# Designing a minibinder against a divergent AAA domain protein

How does a small protein grip an exposed strand, whose backbone offers hydrogen bonds while the surface around it mixes greasy side chains with charged loops? That is the problem posed by this site on a divergent AAA domain-containing protein from Bacteroidota. All structures and binding effects here are computed by a model, not measured.

Target sequence: MEDVVAKTIAGFMNTRGGNLFIGIDDEGKPLGLVENYRCLKKPGRDGFEQYIMQLISTKLGTNYCSLVDVSFYQIEGLDVCHLEIKHAHSPVYLHQDDRSHFYIRTGNGTRELDIPEALNYIEENLNGR

Starting binder, 71 residues: EVVFREAVADPAVRRFYELILKVLAERGRRPIVIHFDPPNVELWRNPEGIVTLVQGDVEIVFMPVSRRRLQ

Predicted starting complex, target first:
């Protein structure tokens, strides 16, 4: 799940931005964030936001934290986290396993591009106006 | 022309729209999604429980909270 959150954020930044809701199942029911809060050093909403920001700074880079706005909402008495993610003006790489990975959003999912694909995508979409 | 696909009649699609409306009402601001009449709304699911709601160029992703299944 941590990998999926990071990939999705990077993919949005490399494409057109977007919105991510955490704490909702595949039928639209809120699940809450209590289990996630329990694993955090600092419990609650502030700790979850800190966790998200640390995930961004560690996996993507500290300068990308300003591209993400974190909000919390209570739906049916359960917390749901909302990330509003802006696109970046330069390529965003995900750093994991001593490697850099490049992700984009393709409408229905997050896809990793290999190096030649990523170079072509960056040339056509992130360095051209 | 307003065109609804069978996915729009899906109760799950409606539930995701209702969730977005609650967020907008609580926020007091309007994000880019709700101003759009939904003639061609698609909902995509993957085996990990991730849902993508797509309408034109607008994309919203919903994820469950659990990182991994507990034993």

Each candidate is made from the current lead and compared with it, and its mutations are kept only if it takes over. Target residues are labeled as such; all others are the binder's.

1. What does V54R/E59T do, given that Val54 grazes target Gly107, while Glu59 rests on target Phe12 and forms a salt bridge with target Arg105? Predicted binding is essentially unchanged. Arg54 remains peripheral. Thr59 loses the bridge but keeps target Phe12 and adds a backbone hydrogen bond to target Asn19, so the charge pair may be dispensable.

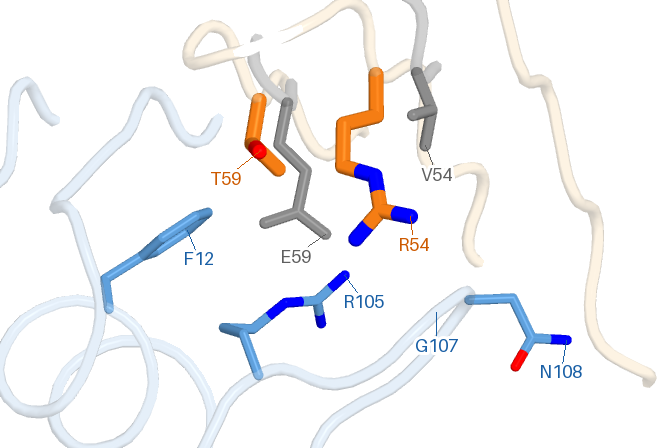
E59T and V54R near target Phe12 and Arg105, with old side chains gray, new ones orange and target residues blue. Here and below, any dashes link polar atoms that lie close in one sampled model; only those that persist from model to model count as bonds in the text.

2. Lys22 and Glu26 touch target Ile75 and Tyr73, respectively. In the binder's third strand, Ile60 lies against target Asn19 and Phe21, and Val61 against target Phe12 and Leu20. How does K22A/E26D/I60M/V61Y fare? It is far less likely to bind, by the model. No reliable pose emerges. Tyrosine may be too bulky at 61, though any of the four mutations could contribute.

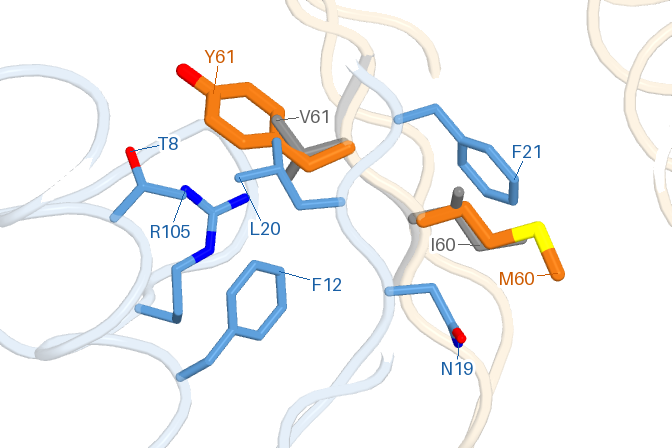
V61Y and I60M beside target Phe12, Asn19, Leu20 and Phe21.

3. What about V51D/V61I, where Val51 touches target Asp26 and Val61 pairs its backbone with target Asn19 and Phe21? The calculation strongly disfavors it and cannot place the binder with confidence. Asp51 might repel the target's aspartate, and isoleucine might crowd the paired strands.

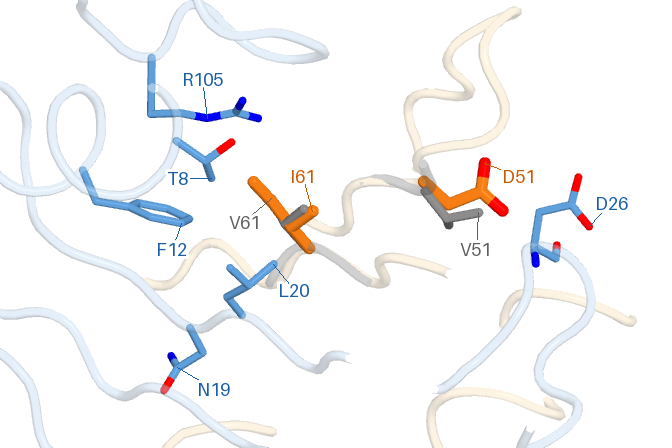
V61I and V51D with target Phe12, Leu20 and Asp26.

4. Glu59 and Arg67 form salt bridges with target Arg105 and Glu2. What follows from E59D/R67N? The pair is predicted to be neutral. Asp59 keeps its bridge and gains a backbone bond to target Asn19, Asn67 hydrogen-bonds to target Asn36, and Val61 picks up target Thr8. These gains may offset the bridge lost at 67.

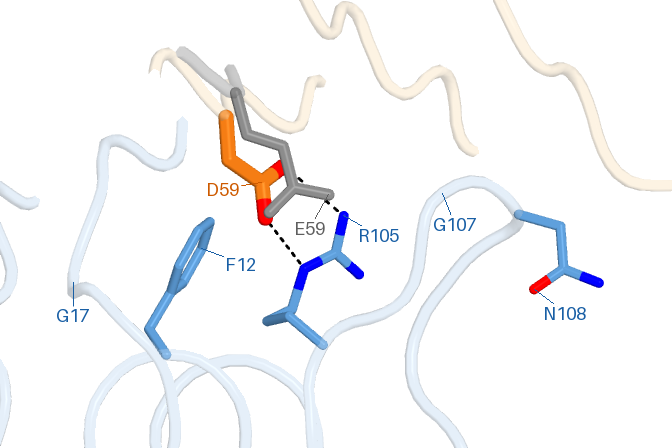
E59D near target Phe12 and Arg105.

5. Arg45 hydrogen-bonds to the backbone of target Asp26, Met63 nestles among target Val4, Val5, Thr8 and Leu20, and Ile50 and Pro64 make only glancing contacts. Where does R45H/I50N/M63V/P64I leave us? Predicted binding is greatly reduced, with no dependable pose. Valine probably cannot reach as far as methionine, but that effect is not isolated.

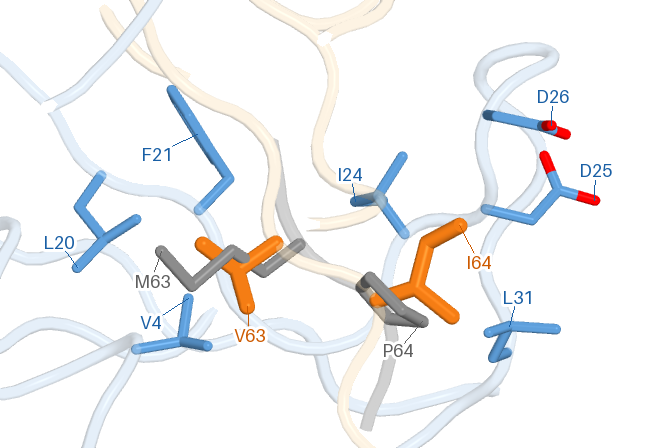
M63V and P64I among target Val4, Leu20, Ile24 and Leu31.

6. Arg15 meets target Glu27 and Gly28, near the like charge of target Lys29. Arg27 leans on target Tyr73 and pairs with target Glu84. What happens with R15M/R27M? The model sees little difference in binding. Met15 touches target Glu27 and Met27 keeps target Tyr73, suggesting that neither charge is essential, or that the effects cancel.

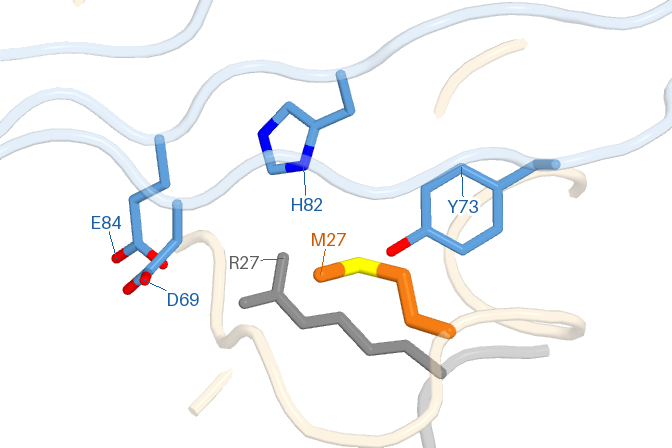
R27M near target Tyr73 and Glu84.

7. How does the helix take V23L/E26I, when both old residues touch target Tyr73 and Val23 also meets target Phe21? The candidate is predicted to bind about as tightly as the current lead. Those contacts persist and Leu23 adds target Ile75, so extra nonpolar bulk here apparently buys little.

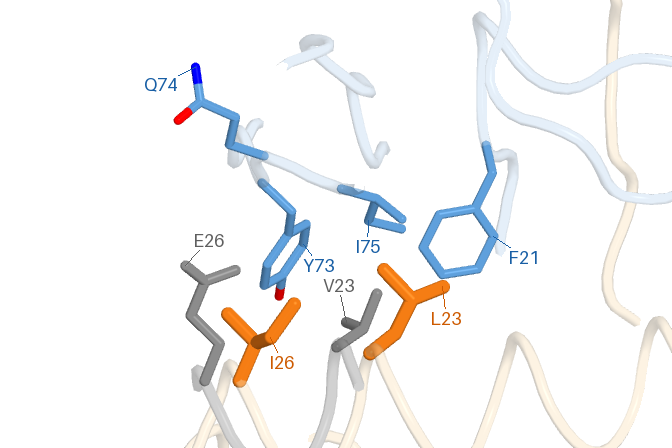
V23L and E26I facing target Phe21, Tyr73 and Ile75.

8. Gly49 just reaches target Asp26, while Met63 combines its packing with backbone bonds to target Phe21, Gly23 and Ile24. What comes of G49Y/M63N? It is predicted to be severely deleterious, and no trustworthy pose remains. Like valine, asparagine is shorter than methionine and may underfill the nonpolar pocket, although replacing Gly49 could also strain the binder.

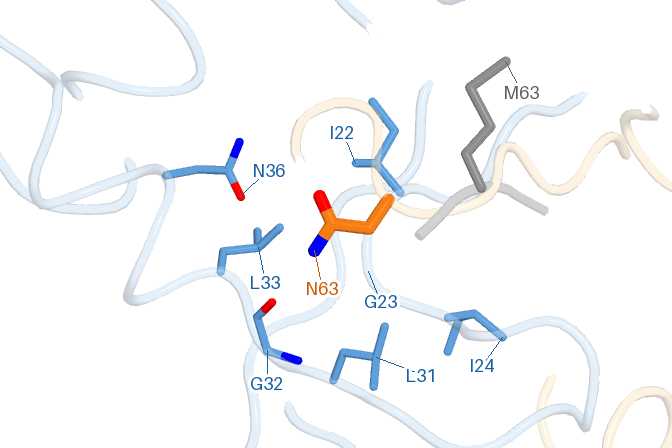
M63N laid onto the earlier design's pose, near target Ile22, Gly23 and Ile24.

9. Glu1 and Gly28 have no lasting target contact, Ile60 meets target Asn19 and Phe21, and Val65 touches target Leu31. What do we expect of E1Q/G28V/I60V/V65L? Predicted binding is improved, and this becomes the current lead. Gln1 and Val28 remain unengaged, Val60 keeps the same partners, Leu65 reaches target Leu33 and Asn36, and Leu19 gains target Gly28. The longer reach at 65 is a plausible cause, though not a separable one.

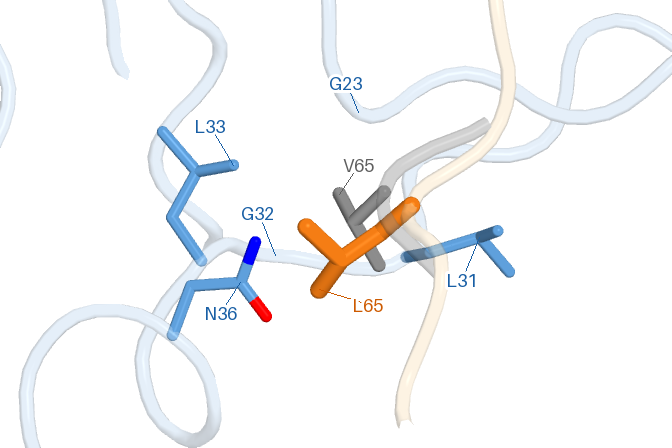
V65L beside target Leu31, Leu33 and Asn36.

10. Arg15 now touches target Gly28, Leu19 spans target Ile24, Gly28 and Ile75, Glu26 meets target Tyr73, and Ser66 brushes target Met1 and Asn36. What does R15H/L19F/E26K/S66A bring? It is predicted to bind more weakly. His15 and Lys26 disengage, Phe19 retains only target Ile75, and Ala66 stays marginal. Arg27 gains a hydrogen bond to target Ser71, but Asp57 loses its salt bridge with target Arg16. The helix seems to sit less snugly.

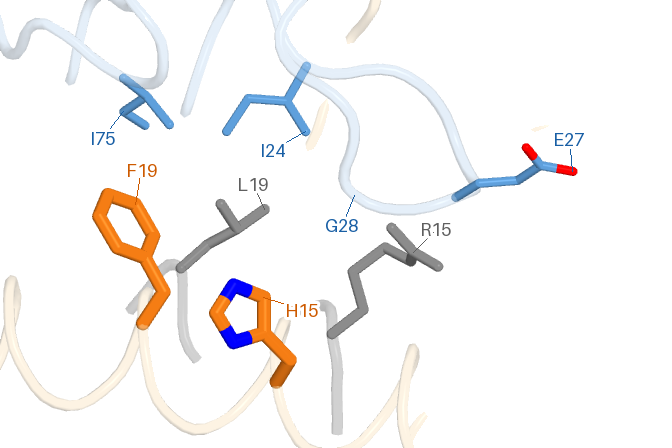
L19F and R15H near target Ile24, Glu27, Gly28 and Ile75.

11. Val13 has no steady partner, and Phe16 lies along the target loop from Asp26 to Gly28. How does V13T/F16R compare? It is strongly favored by the calculation and becomes the current lead. The pose shifts: Thr13 touches target Glu27, while Arg16 hydrogen-bonds to that residue's backbone and lies against target Gly28 and Lys29, despite the lysine's like charge. Tyr17 engages target Asp25 and Glu27, and Arg5 reaches target Asn108, as Arg15 and Leu19 give up loop contacts. Polar side chains probably suit this acidic loop, but neither mutation can be credited alone.

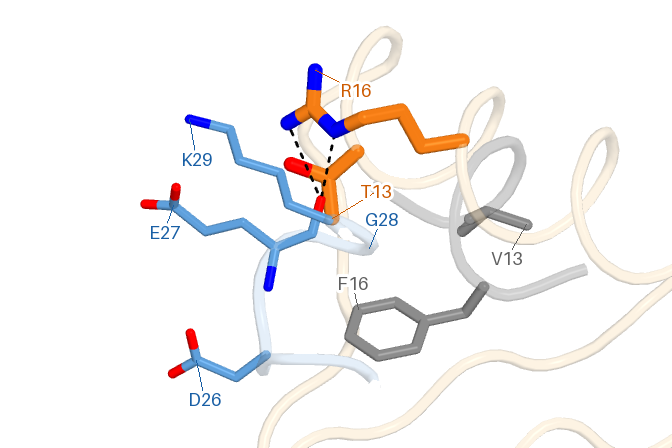
F16R and V13T at target Asp26 through Lys29, with the old binder laid onto the new pose.

12. In this pose, what does G49F/E59D do, with Gly49 skimming target Asp26 and Glu59 engaging target Phe12, Asn19 and Arg105? Predicted binding falls steeply, leaving no convincing pose. Asp59 was tolerated in an earlier design, so suspicion falls on position 49, where both aromatic replacements have accompanied large losses.

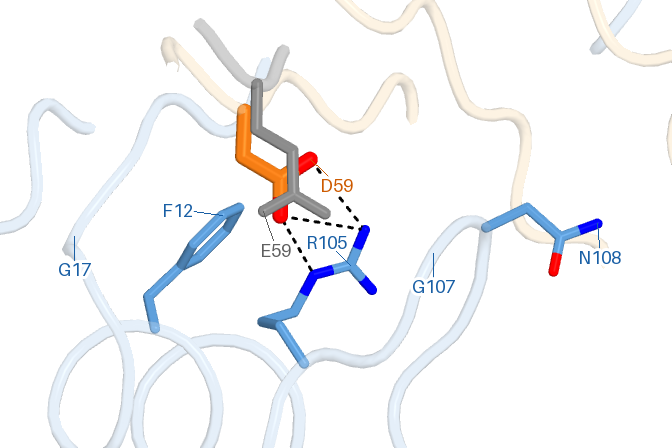
E59D with target Phe12, Gly17 and Arg105.

13. Trp44 and Thr52 both press against target Asn108, and Thr52 hydrogen-bonds to its backbone and to target Arg105. What is the effect of W44S/T52N? By the model, binding becomes much less likely, and the pose is uncertain. Serine lacks tryptophan's broad surface and asparagine suits strands less than threonine, so either could undo this patch.

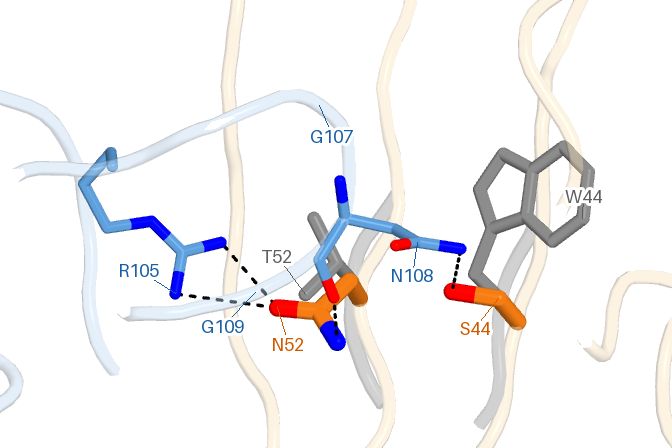
T52N and W44S near target Arg105 and Asn108.

14. Tyr17 holds the target's acidic loop, Val28 now touches target Phe21, Tyr73 and His82, and Ile32 and Phe62 also meet target Phe21. What should Y17R/V28S/I32S/F62N do? It is predicted to be highly deleterious, and the model finds no settled complex. Stripping the nonpolar cover from target Phe21 is a likely cause, perhaps compounded by losing Tyr17.

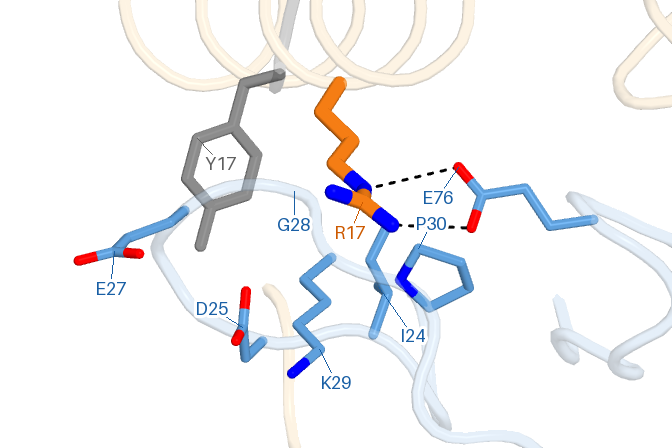
Y17R beside target Ile24, Asp25, Glu27 and Gly28.

15. The binder's Arg16 bonds to target Glu27, Val23 touches target Ile75, Leu24 sits among target Phe21, Tyr73 and Ile75, and Asp57 pairs with the target's own Arg16. How does R16K/V23T/L24E/D57M turn out? Far weaker binding is predicted, without a credible pose. Burying a charge at 24 looks especially costly, though the other mutations may share the blame.

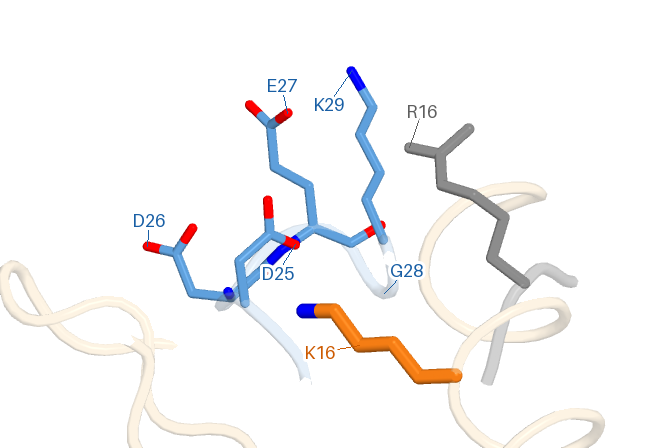
R16K laid onto the earlier design's pose, near target Glu27, Gly28 and Lys29.

16. Val23 touches target Ile75, Val54 grazes target Gly107, and Glu59 and Val61 share target Phe12. What of V23L/V54D/E59D/V61I? The calculation heavily disfavors it and yields no firm pose. Leu23 and Asp59 have appeared in neutral candidates, whereas every enlargement of Val61 has accompanied a collapse. That hints at a tight fit, without clearing Asp54.

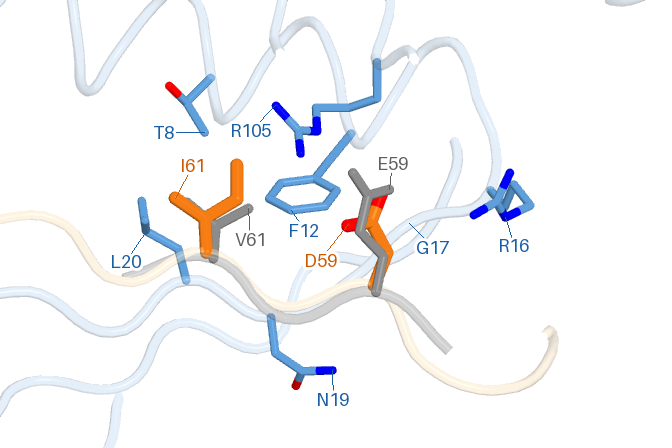
E59D and V61I near target Phe12, Asn19, Leu20 and Arg105.

17. With Val23 against target Ile75, and Leu65 now against target Ile22, Asn36 and Phe48, how much does V23A/L65I matter? Predicted binding is sharply reduced. Ala23 loses contact, and Ile65 trades target Phe48 for target Met1 and Leu33. Arg5 also slips off target Asn108, and Val28 off target Phe21. Side-chain length and branching seem to count, beyond greasiness alone.

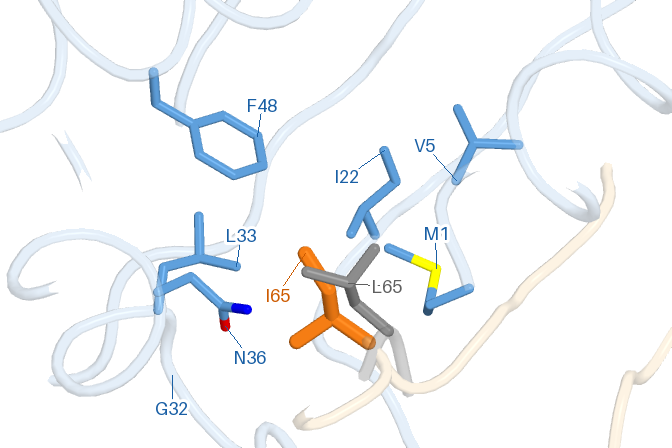
L65I among target Met1, Ile22, Leu33, Asn36 and Phe48.

18. Val3 makes no consistent contact, while Glu59 meets target Phe12 and Asn19 and bridges to target Arg105. What does V3D/E59T give? It is predicted to bind more tightly and becomes the current lead. Asp3 only brushes target Gly109 and Thr110. Thr59 keeps the packing and backbone bond but drops the bridge, and Arg45 loses its salt bridge with target Asp26. These contacts do not explain the gain.

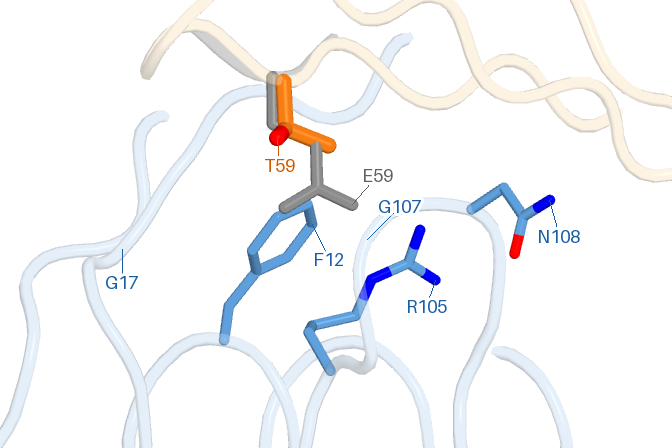
E59T beside target Phe12 and Arg105.

That candidate is the best overall, predicted to bind far better than the start, with a confidently modelled interface. It carries E1Q/V3D/V13T/F16R/G28V/E59T/I60V/V65L.

Final sequence: QVDFREAVADPATRRRYELILKVLAERVRRPIVIHFDPPNVELWRNPEGIVTLVQGDVTVVFMPLSRRRLQ

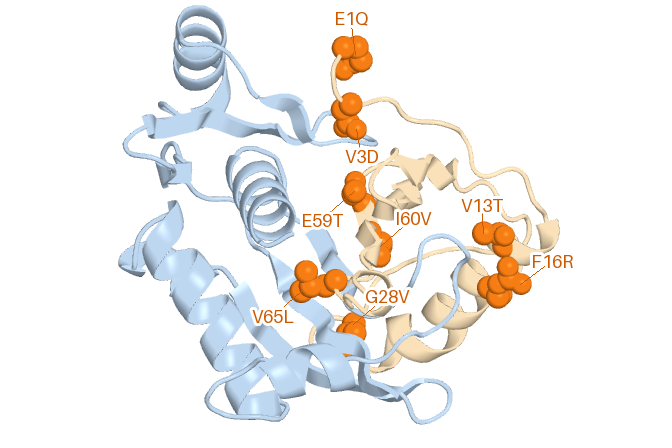
The final complex, with the target pale blue, the binder pale orange and side chains that differ from the start as orange spheres.

So what does this target want? The predictions favor a binder strand, residues 59 to 63, whose backbone pairs with the target from Asn19 to Ile24. It carries a compact valine at 61 and a long, nonpolar methionine at 63, followed by a leucine at 65 that reaches target Phe48. Position 59 needs no charge. Hydrophobic residues at 24, 28, 32, 60 and 62 surround target Phe21. At the target's acidic loop, the model prefers polar side chains and hydrogen-bond donors, here Thr13, Arg16 and Tyr17, while Arg5, Trp44 and Thr52 hold target Asn108.

The predictions disfavor candidates that enlarge Val61, shorten Met63, put an aromatic ring at 49, replace Trp44 and Thr52, combine alanine at 23 with isoleucine at 65, or bring polar groups into the patch around target Phe21. Because mutations always came in groups, each of these rules remains an inference.